An arginine on a helix of the target, a STAS domain-containing protein, met a tyrosine, a phenylalanine and another arginine from the nanobody modelled against it. The site ran from this helix to a neighbouring strand and loop.

Target sequence: MDATKPIVLVIAGHLTPAEVPRFYEELYERLYGELAALPDDFGAAEVICEVGGLVRPNLAAVEVLARLRLDARRRGCRVRLRGAARELRLLLDLVGLGDMAL

Starting nanobody sequence: DVQLVESGGGLVQPGGSLRLSCAASGFTFSDYAMSWFRQAPGKEREFIGAISPGGLLAYYADSEKGRFTISRDNSKNTLYLQMNSLRPEDTAVYYCAAARRFDLRTVEDFDYWGQGTLVTVSS

Modelled complex:
């Protein structure tokens, strides 16, 4: 197993505010599963979120990504976003999270 | 009774594309994570990827290298697998599976299974 390989999650579609609690629970459950599958103490893991498939990104999506960043950091993981569209990057910048985007 | 029925398999040339479907009934589809597996002759059943009950989050086995896309339409109780750039080693029986939890990737973890659909990639 390649121990330097990042954990990759694909996020796509349109996230409504009503969907945030369930979506976050699903994301959290998945992230925990990936971390449990890694070799013990392999150093800080990197999580790459493919977000190019997000449709009409909004503040609900930003809320989820912000919470993911906080929870991942508590587990020693860094979160980076790949494929973020211009609209999503502008929203991230507005809340001080622009450094998440690759 | 719970049923998962795969369709869309067949013979396709290398480099081609194929879209598989999995029609679900007998349970609340939108409450279940869905997954695709495949089994080549003489090999163990192999995890391809999974999609969350809400359909917005997916993850894939490393071996797919971005050629496959899982999607679902909860209004039609249907799971999909789009396969592109097919190769002879993709020849296998493809199965859909359902589980209440989204963090699962082993055969024993899934509650319901389809009968499979055969995909043959050959000149």
């Amino acid at each position: 197993m390649d121990a330097t390989k990042p954990i990759v999650l694909v996020i796509a579609g349109h996230l409504t505010p009503a969907e945030v609690p369930r979506f976050y629970e699903e994301l959290y459950e998945r992230l925990y599963g990936e971390l449990a599958a890694l070799p013990d103490d392999f150093g800080a893991a990197e999580v790459i979120c493919e977000v190019g498939g997000l449709v009409r990104p909004n503040l609900a999506a930003v809320e989820v990504l912000a919470r993911l960043r906080l929870d991942a950091r508590r587990r020693g993981c860094r979160v980076r976003l790949r494929g973020a569209a211009r609209e999503l990057r502008l929203l991230l910048d507005l809340v001080g999270l622009g450094d998440m985007a690759l | 009774d719970v049923q998962l029925v795969e369709s869309g398999g067949g013979l396709v040339q290398p480099g081609g594309s194929l879209r598989l479907s999995c029609a679900a009934s007998g349970f609340t589809f939108s409450d279940y994570a869905m997954s695709w597996f495949r089994q080549a002759p003489g090999k163990e059943r192999e995890f391809i990827g999974a999609i969350s009950p809400g359909g917005l989050l997916a993850y894939y086995a490393d071996s797919e290298k971005g050629r496959f896309t899982i999607s679902r339409d909860n209004s039609k109780n249907t799971l999909y697998l789009q396969m592109n750039s097919l190769r002879p080693e993709d020849t296998a029986v493809y199965y859909c599976a359902a589980a209440r939890r989204f963090d699962l990737r082993t055969v024993e973890d899934f509650d319901y299974w389809g009968q499979g659909t055969l995909v043959t990639v050959s000149s």

Numbering is sequential along each chain and follows no antibody scheme. The binder's CDR2 loop paired with the target's backbone at Val10 and Ala12 and lay against the helix at Phe23, Glu26 and Leu27. Both CDR2 and CDR3 reached that target arginine, Arg30. Each candidate was made from the best design so far, called the parent, and compared with it. All structures and changes in binding were computed, not measured.

Introducing Leu56 to Val into the binder sharply lowered its predicted affinity. In CDR2, Leu56 had formed a backbone hydrogen bond with target Ala12 and nestled against Gly13, Leu15 and Phe23. The candidate could not be placed reliably, perhaps because valine was too short to reach across this patch.

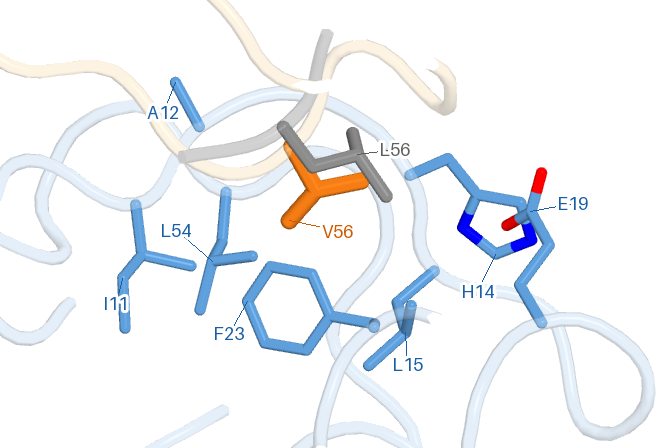
Leu56 to Val is shown with the old side chain gray, the new one orange and target residues blue, including Ala12, Leu15 and Phe23. Here and below, any dashes link polar atoms that lie close in one sampled model; the discussion ignores those that don't recur across predictions.

The Tyr59 to Asp mutation compromised modelled affinity. This CDR2 tyrosine had lain against target Arg30 and hydrogen-bonded to it. Aspartate can pair with arginine, but no dependable complex emerged, suggesting that charge could not replace the ring's broad surface.

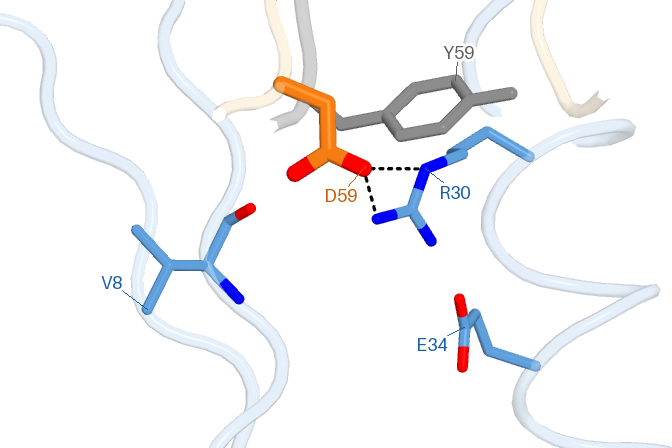
Tyr59 to Asp is shown near target Val8, Arg30 and Glu34.

For Asp31 to Gly with Arg105 to Thr, the computed effect was strongly unfavorable. Asp31 in CDR1 had only grazed target Arg22, while Arg105 in CDR3 sat near the like-charged Arg30. Removing a repulsion can help, but here the binding mode became uncertain, and the old contacts did not explain why.

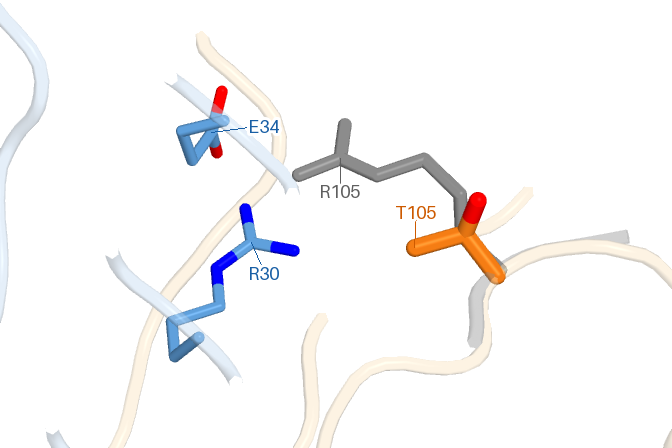
Arg105 to Thr is shown with target Arg30 and Glu34.

Introducing Pro53 to Val kept predicted affinity about level. This CDR2 position shifted its packing from target Glu26 to Arg22, while hydrogen bonds from binder Ser30 to Arg22 and binder Ser52 to Glu26 disappeared. The new packing may have offset those losses, but the mutation was not retained.

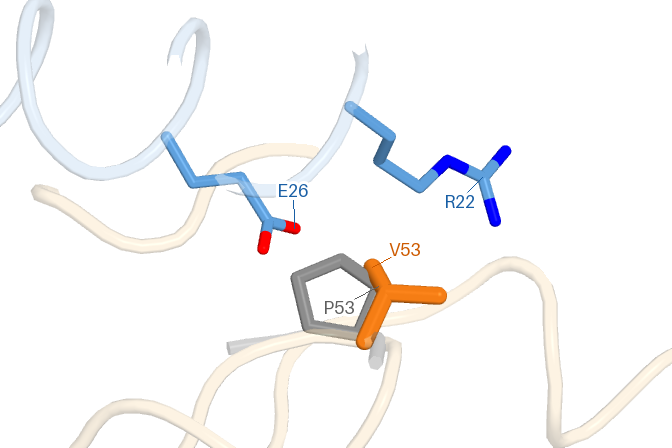
Pro53 to Val is shown beside target Arg22 and Glu26.

The Phe102 to Pro mutation severely weakened predicted binding. Phe102 in CDR3 had rested on target Arg30, whose flat, charged end suits an aromatic partner. Proline removes the ring and constrains the backbone, and either change might explain why the candidate found no convincing placement.

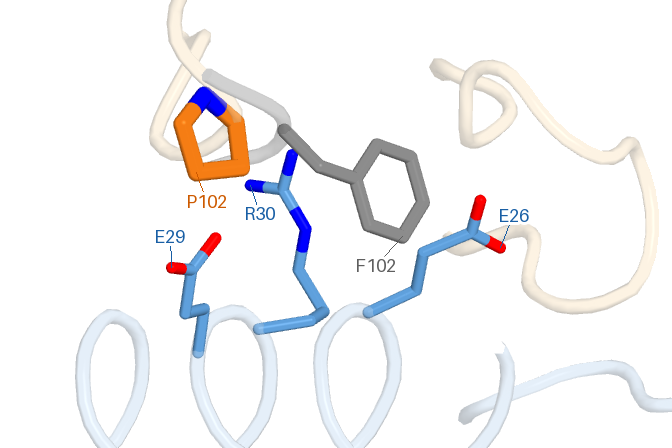
Phe102 to Pro is shown with target Glu26, Glu29 and Arg30.

Pairing Leu57 to Met with Ala58 to Trp was highly unfavorable for modelled binding. In the parent's CDR2, Leu57 touched target Leu27 and Ala58 paired with the backbone of Val10. The new arrangement was uncertain. Tryptophan may have crowded the strand, but neither mutation was tested alone.

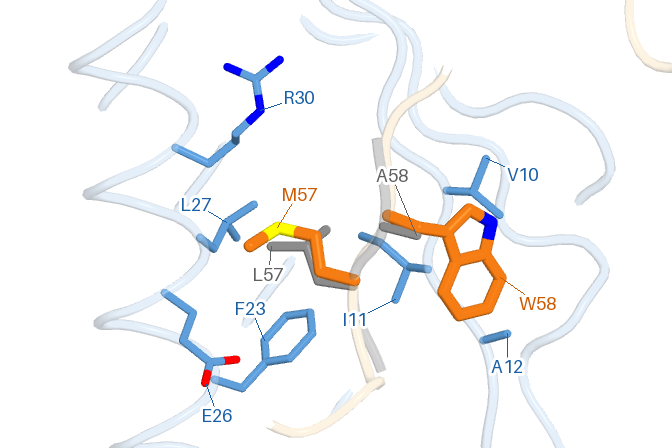
Leu57 to Met and Ala58 to Trp are shown near target Val10, Phe23 and Leu27.

Introducing Phe102 to Leu greatly lowered expected affinity. The parent's contact with target Arg30 gave way to an ill-defined complex. Leucine is hydrophobic and lacks proline's backbone constraint, so the missing aromatic ring seemed the likelier cause of both losses.

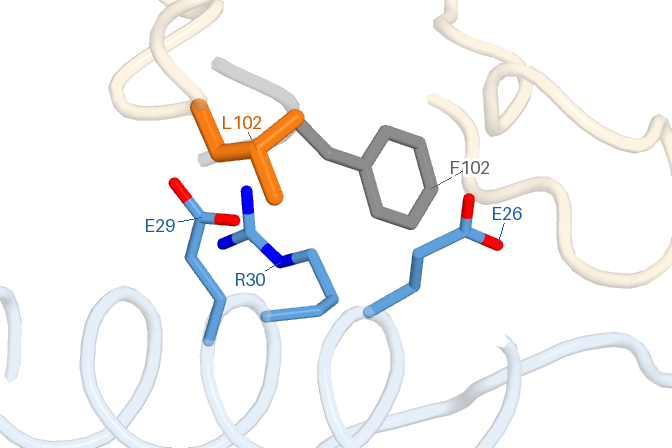
Phe102 to Leu is overlaid on the parent's pose beside target Glu26, Glu29 and Arg30.

The Ala58 to Val mutation reduced predicted affinity. Alanine's hydrogen bond to target Val10 used backbone atoms that valine also has. With no trustworthy structure for the candidate, the contacts left the decline unexplained.

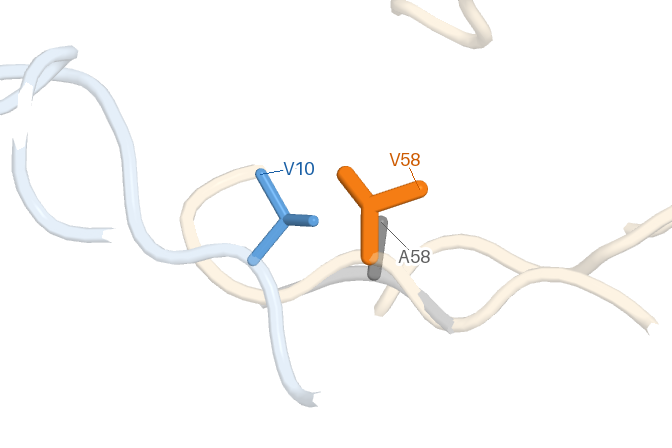
Ala58 to Val is shown next to target Val10.

For Ser52 to Glu with Tyr59 to Met, the computed effect on binding was very unfavorable. These CDR2 residues had touched and hydrogen-bonded to target Glu26 and Arg30, respectively. The candidate had no clear binding mode. Placing one glutamate beside another may have contributed, as may losing the tyrosine ring.

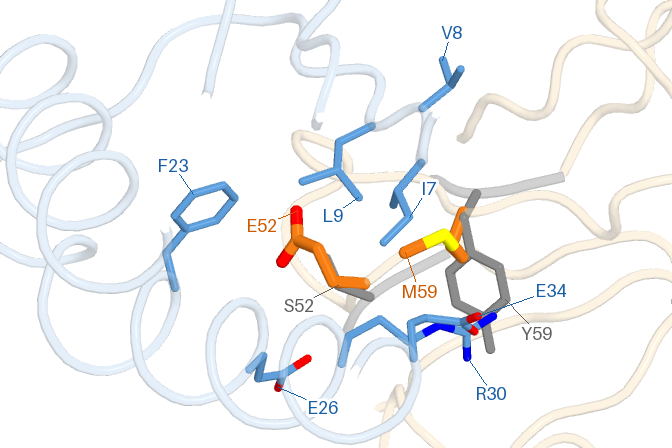
Ser52 to Glu and Tyr59 to Met are shown near target Phe23, Glu26, Arg30 and Glu34.

Introducing Asp31 to Glu steeply lowered modelled affinity. The mutation preserved the charge at a position that merely brushed target Arg22, yet the binder could no longer be positioned with confidence. So faint a contact did not account for the drop.

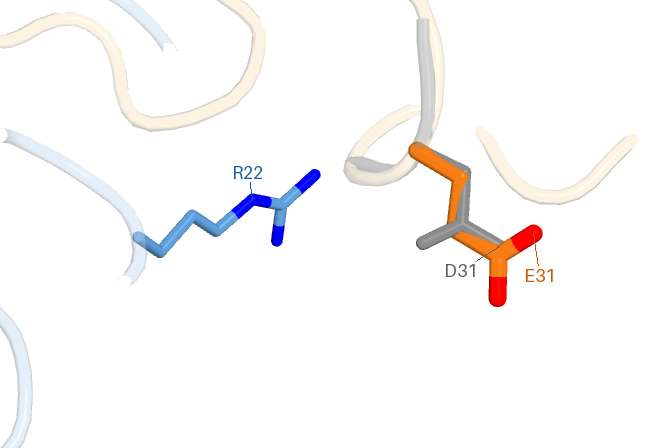
Asp31 to Glu is overlaid on the parent's pose near target Arg22.

The Ser52 to His mutation badly compromised predicted affinity. Serine's hydroxyl had hydrogen-bonded to target Glu26, whereas histidine yielded no reliable complex. This parent may have depended on that bond to hold CDR2 against the helix.

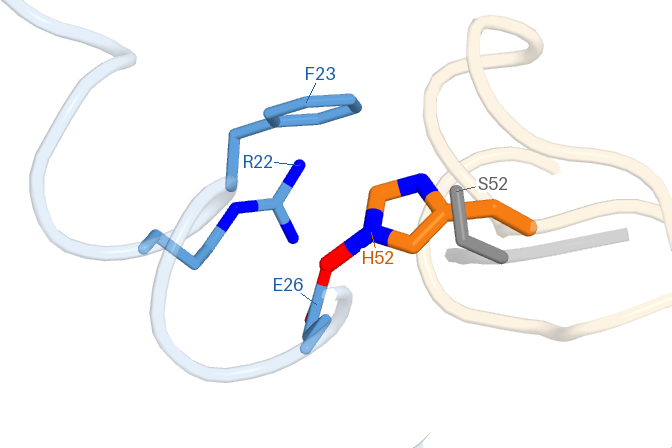
Ser52 to His is shown with target Arg22, Phe23 and Glu26.

Ser52 to Ile was strongly unfavorable for computed binding. Isoleucine's side chain cannot hydrogen-bond to target Glu26, and the placement was again doubtful, consistent with the loop needing a polar anchor on that glutamate.

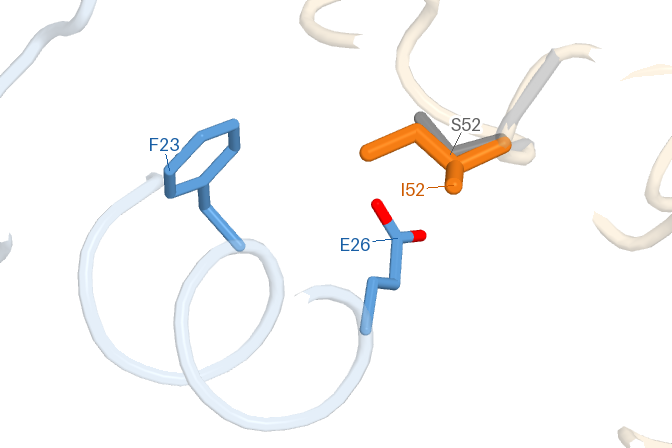
Ser52 to Ile is overlaid on the parent's pose beside target Phe23 and Glu26.

Introducing Gly54 to Ser greatly raised predicted affinity. The CDR2 glycine had scarcely reached target Glu26, but serine hydrogen-bonded to it through both backbone and side chain. A carboxylate can accept several such bonds, and these apparently outweighed the lost packing between binder Leu56 and target Leu15. This candidate became the parent.

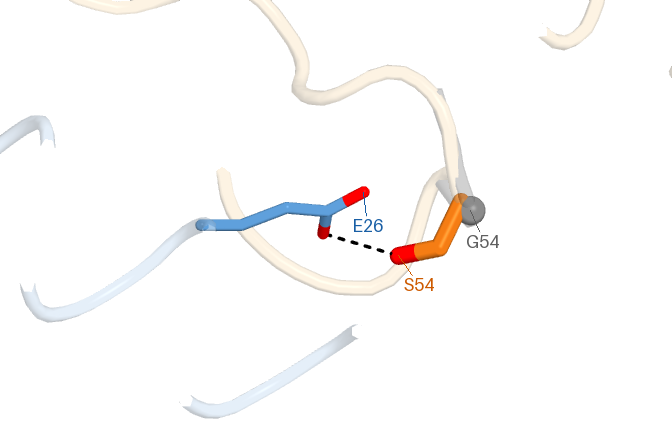
Gly54 to Ser is shown beside target Glu26.

The Ser52 to Met mutation left modelled affinity about unchanged. Methionine still lay against target Glu26, though without the hydrogen bond. Binder Tyr59 gained a hydrogen bond to target Arg30, Phe102 lost its packing there, and binder Asp103 no longer sat near the like-charged Glu29. With Ser54 holding Glu26, position 52 may have become more tolerant, although methionine was never tried without Ser54. The parent kept Ser52.

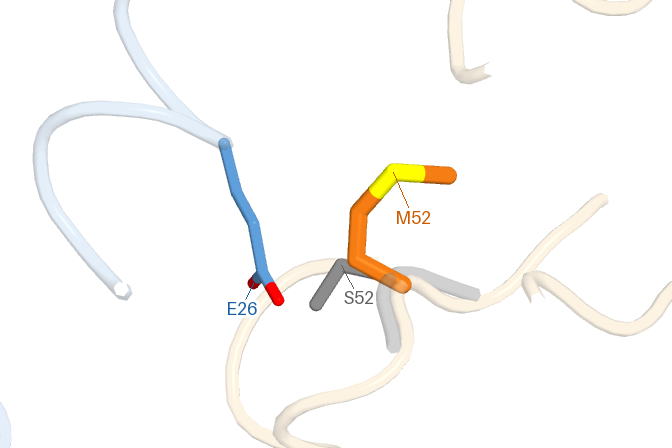
Ser52 to Met is shown beside target Glu26.

For Tyr59 to Pro, the predicted effect was heavily unfavorable. Both residues packed against target Arg30, so the contacts alone offered no explanation. Proline presents less surface and lacks a backbone amide hydrogen, which might have unsettled the end of CDR2.

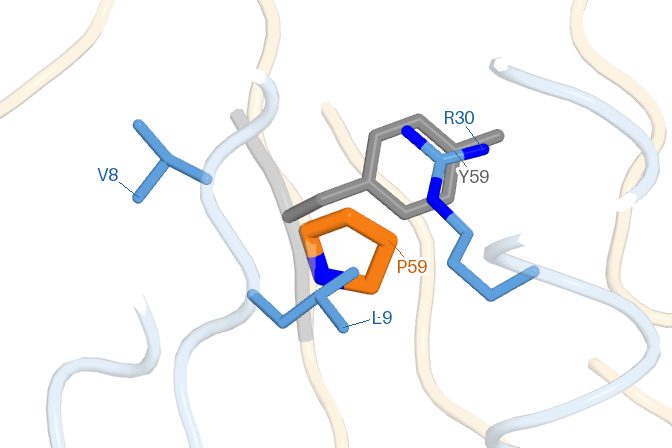
Tyr59 to Pro is shown with target Val8, Leu9 and Arg30.

Introducing Leu104 to Gly raised the binder's computed affinity. The CDR3 leucine had made no lasting target contact, whereas glycine's backbone hydrogen-bonded to Arg30. Binder Tyr59 also gained packing and a hydrogen bond with target Glu34, and binder Phe102 came against Glu26. Glycine's flexibility probably let the loop settle onto the helix. Gly104 joined Ser54 in the parent.

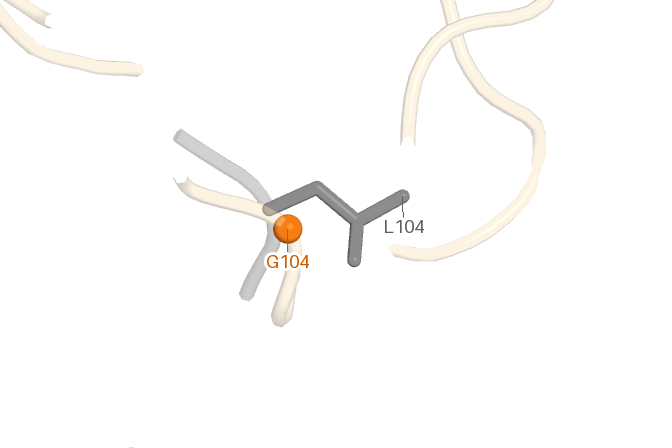
Leu104 to Gly is shown with no target residue close enough to be drawn.

The Gly104 to Trp mutation weakened expected binding. Tryptophan leaned on target Arg30 but gave up the backbone hydrogen bond. Binder Phe102 lost its own backbone bond to Arg30, and binder Arg101 lost its packing and salt bridge with target Glu29. The added bulk seemed to disturb the loop's polar contacts.

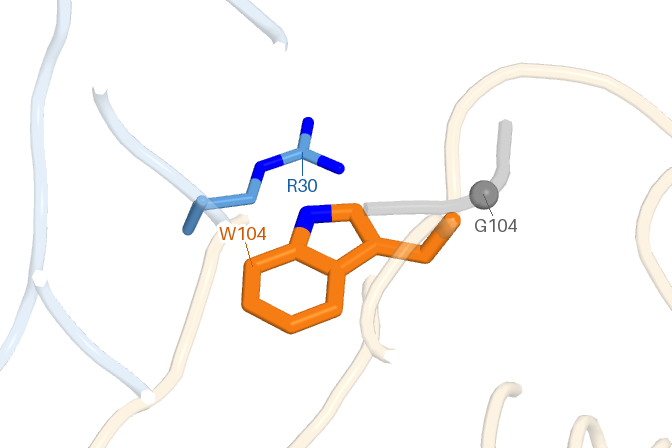
Gly104 to Trp is shown next to target Arg30.

Combining Leu56 to Lys with Ala58 to Ile was favorable for predicted binding. Lysine gave up leucine's contact with target Gly13 but kept the backbone bond to Ala12 and the packing against Phe23. It added a hydrogen bond to the backbone of target His14 and a salt bridge with Glu19, as suits a long hydrocarbon stem with a charged tip. Isoleucine preserved the backbone pairing with target Val10 and added packing against it. Both mutations were carried forward, and neither could be credited alone.

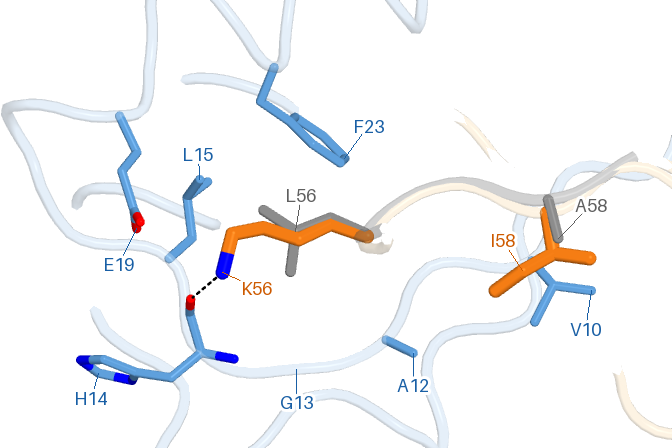
Leu56 to Lys and Ala58 to Ile are shown with target Val10, Ala12, His14, Glu19 and Phe23.

That candidate was the best overall. It carried Gly54 to Ser, Leu56 to Lys, Ala58 to Ile and Leu104 to Gly, and was predicted to bind far better than the starting nanobody.

Final sequence: DVQLVESGGGLVQPGGSLRLSCAASGFTFSDYAMSWFRQAPGKEREFIGAISPSGKLIYYADSEKGRFTISRDNSKNTLYLQMNSLRPEDTAVYYCAAARRFDGRTVEDFDYWGQGTLVTVSS

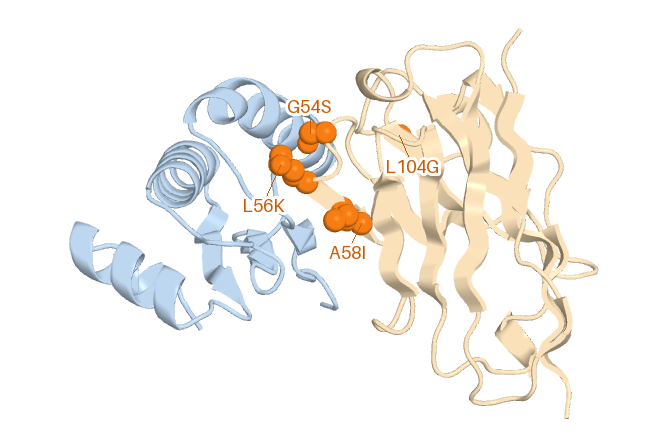
The final complex is shown with the target pale blue, the binder pale orange and the side chains that differ from the start as orange spheres.

Against this target, the predictions favored a CDR2 that paired with the backbone at Val10 and Ala12 and offered Glu26 small hydrogen-bond donors, with serine at binder position 54 alongside Ser52. They favored Lys56, spanning target Phe23 and Glu19, together with hydrophobic Ile58 against Val10. Around target Arg30, they preferred aromatic rings at binder positions 59 and 102 and glycine at 104, with binder Arg101 pairing with the neighbouring Glu29.

The changes to avoid in the binder, by the same predictions, were removing either aromatic ring, putting bulk at 104, placing valine alone at 56 or 58, and replacing Ser52 when Ser54 was absent. They also favored leaving Asp31 in place, though its slight contact gave no clear reason.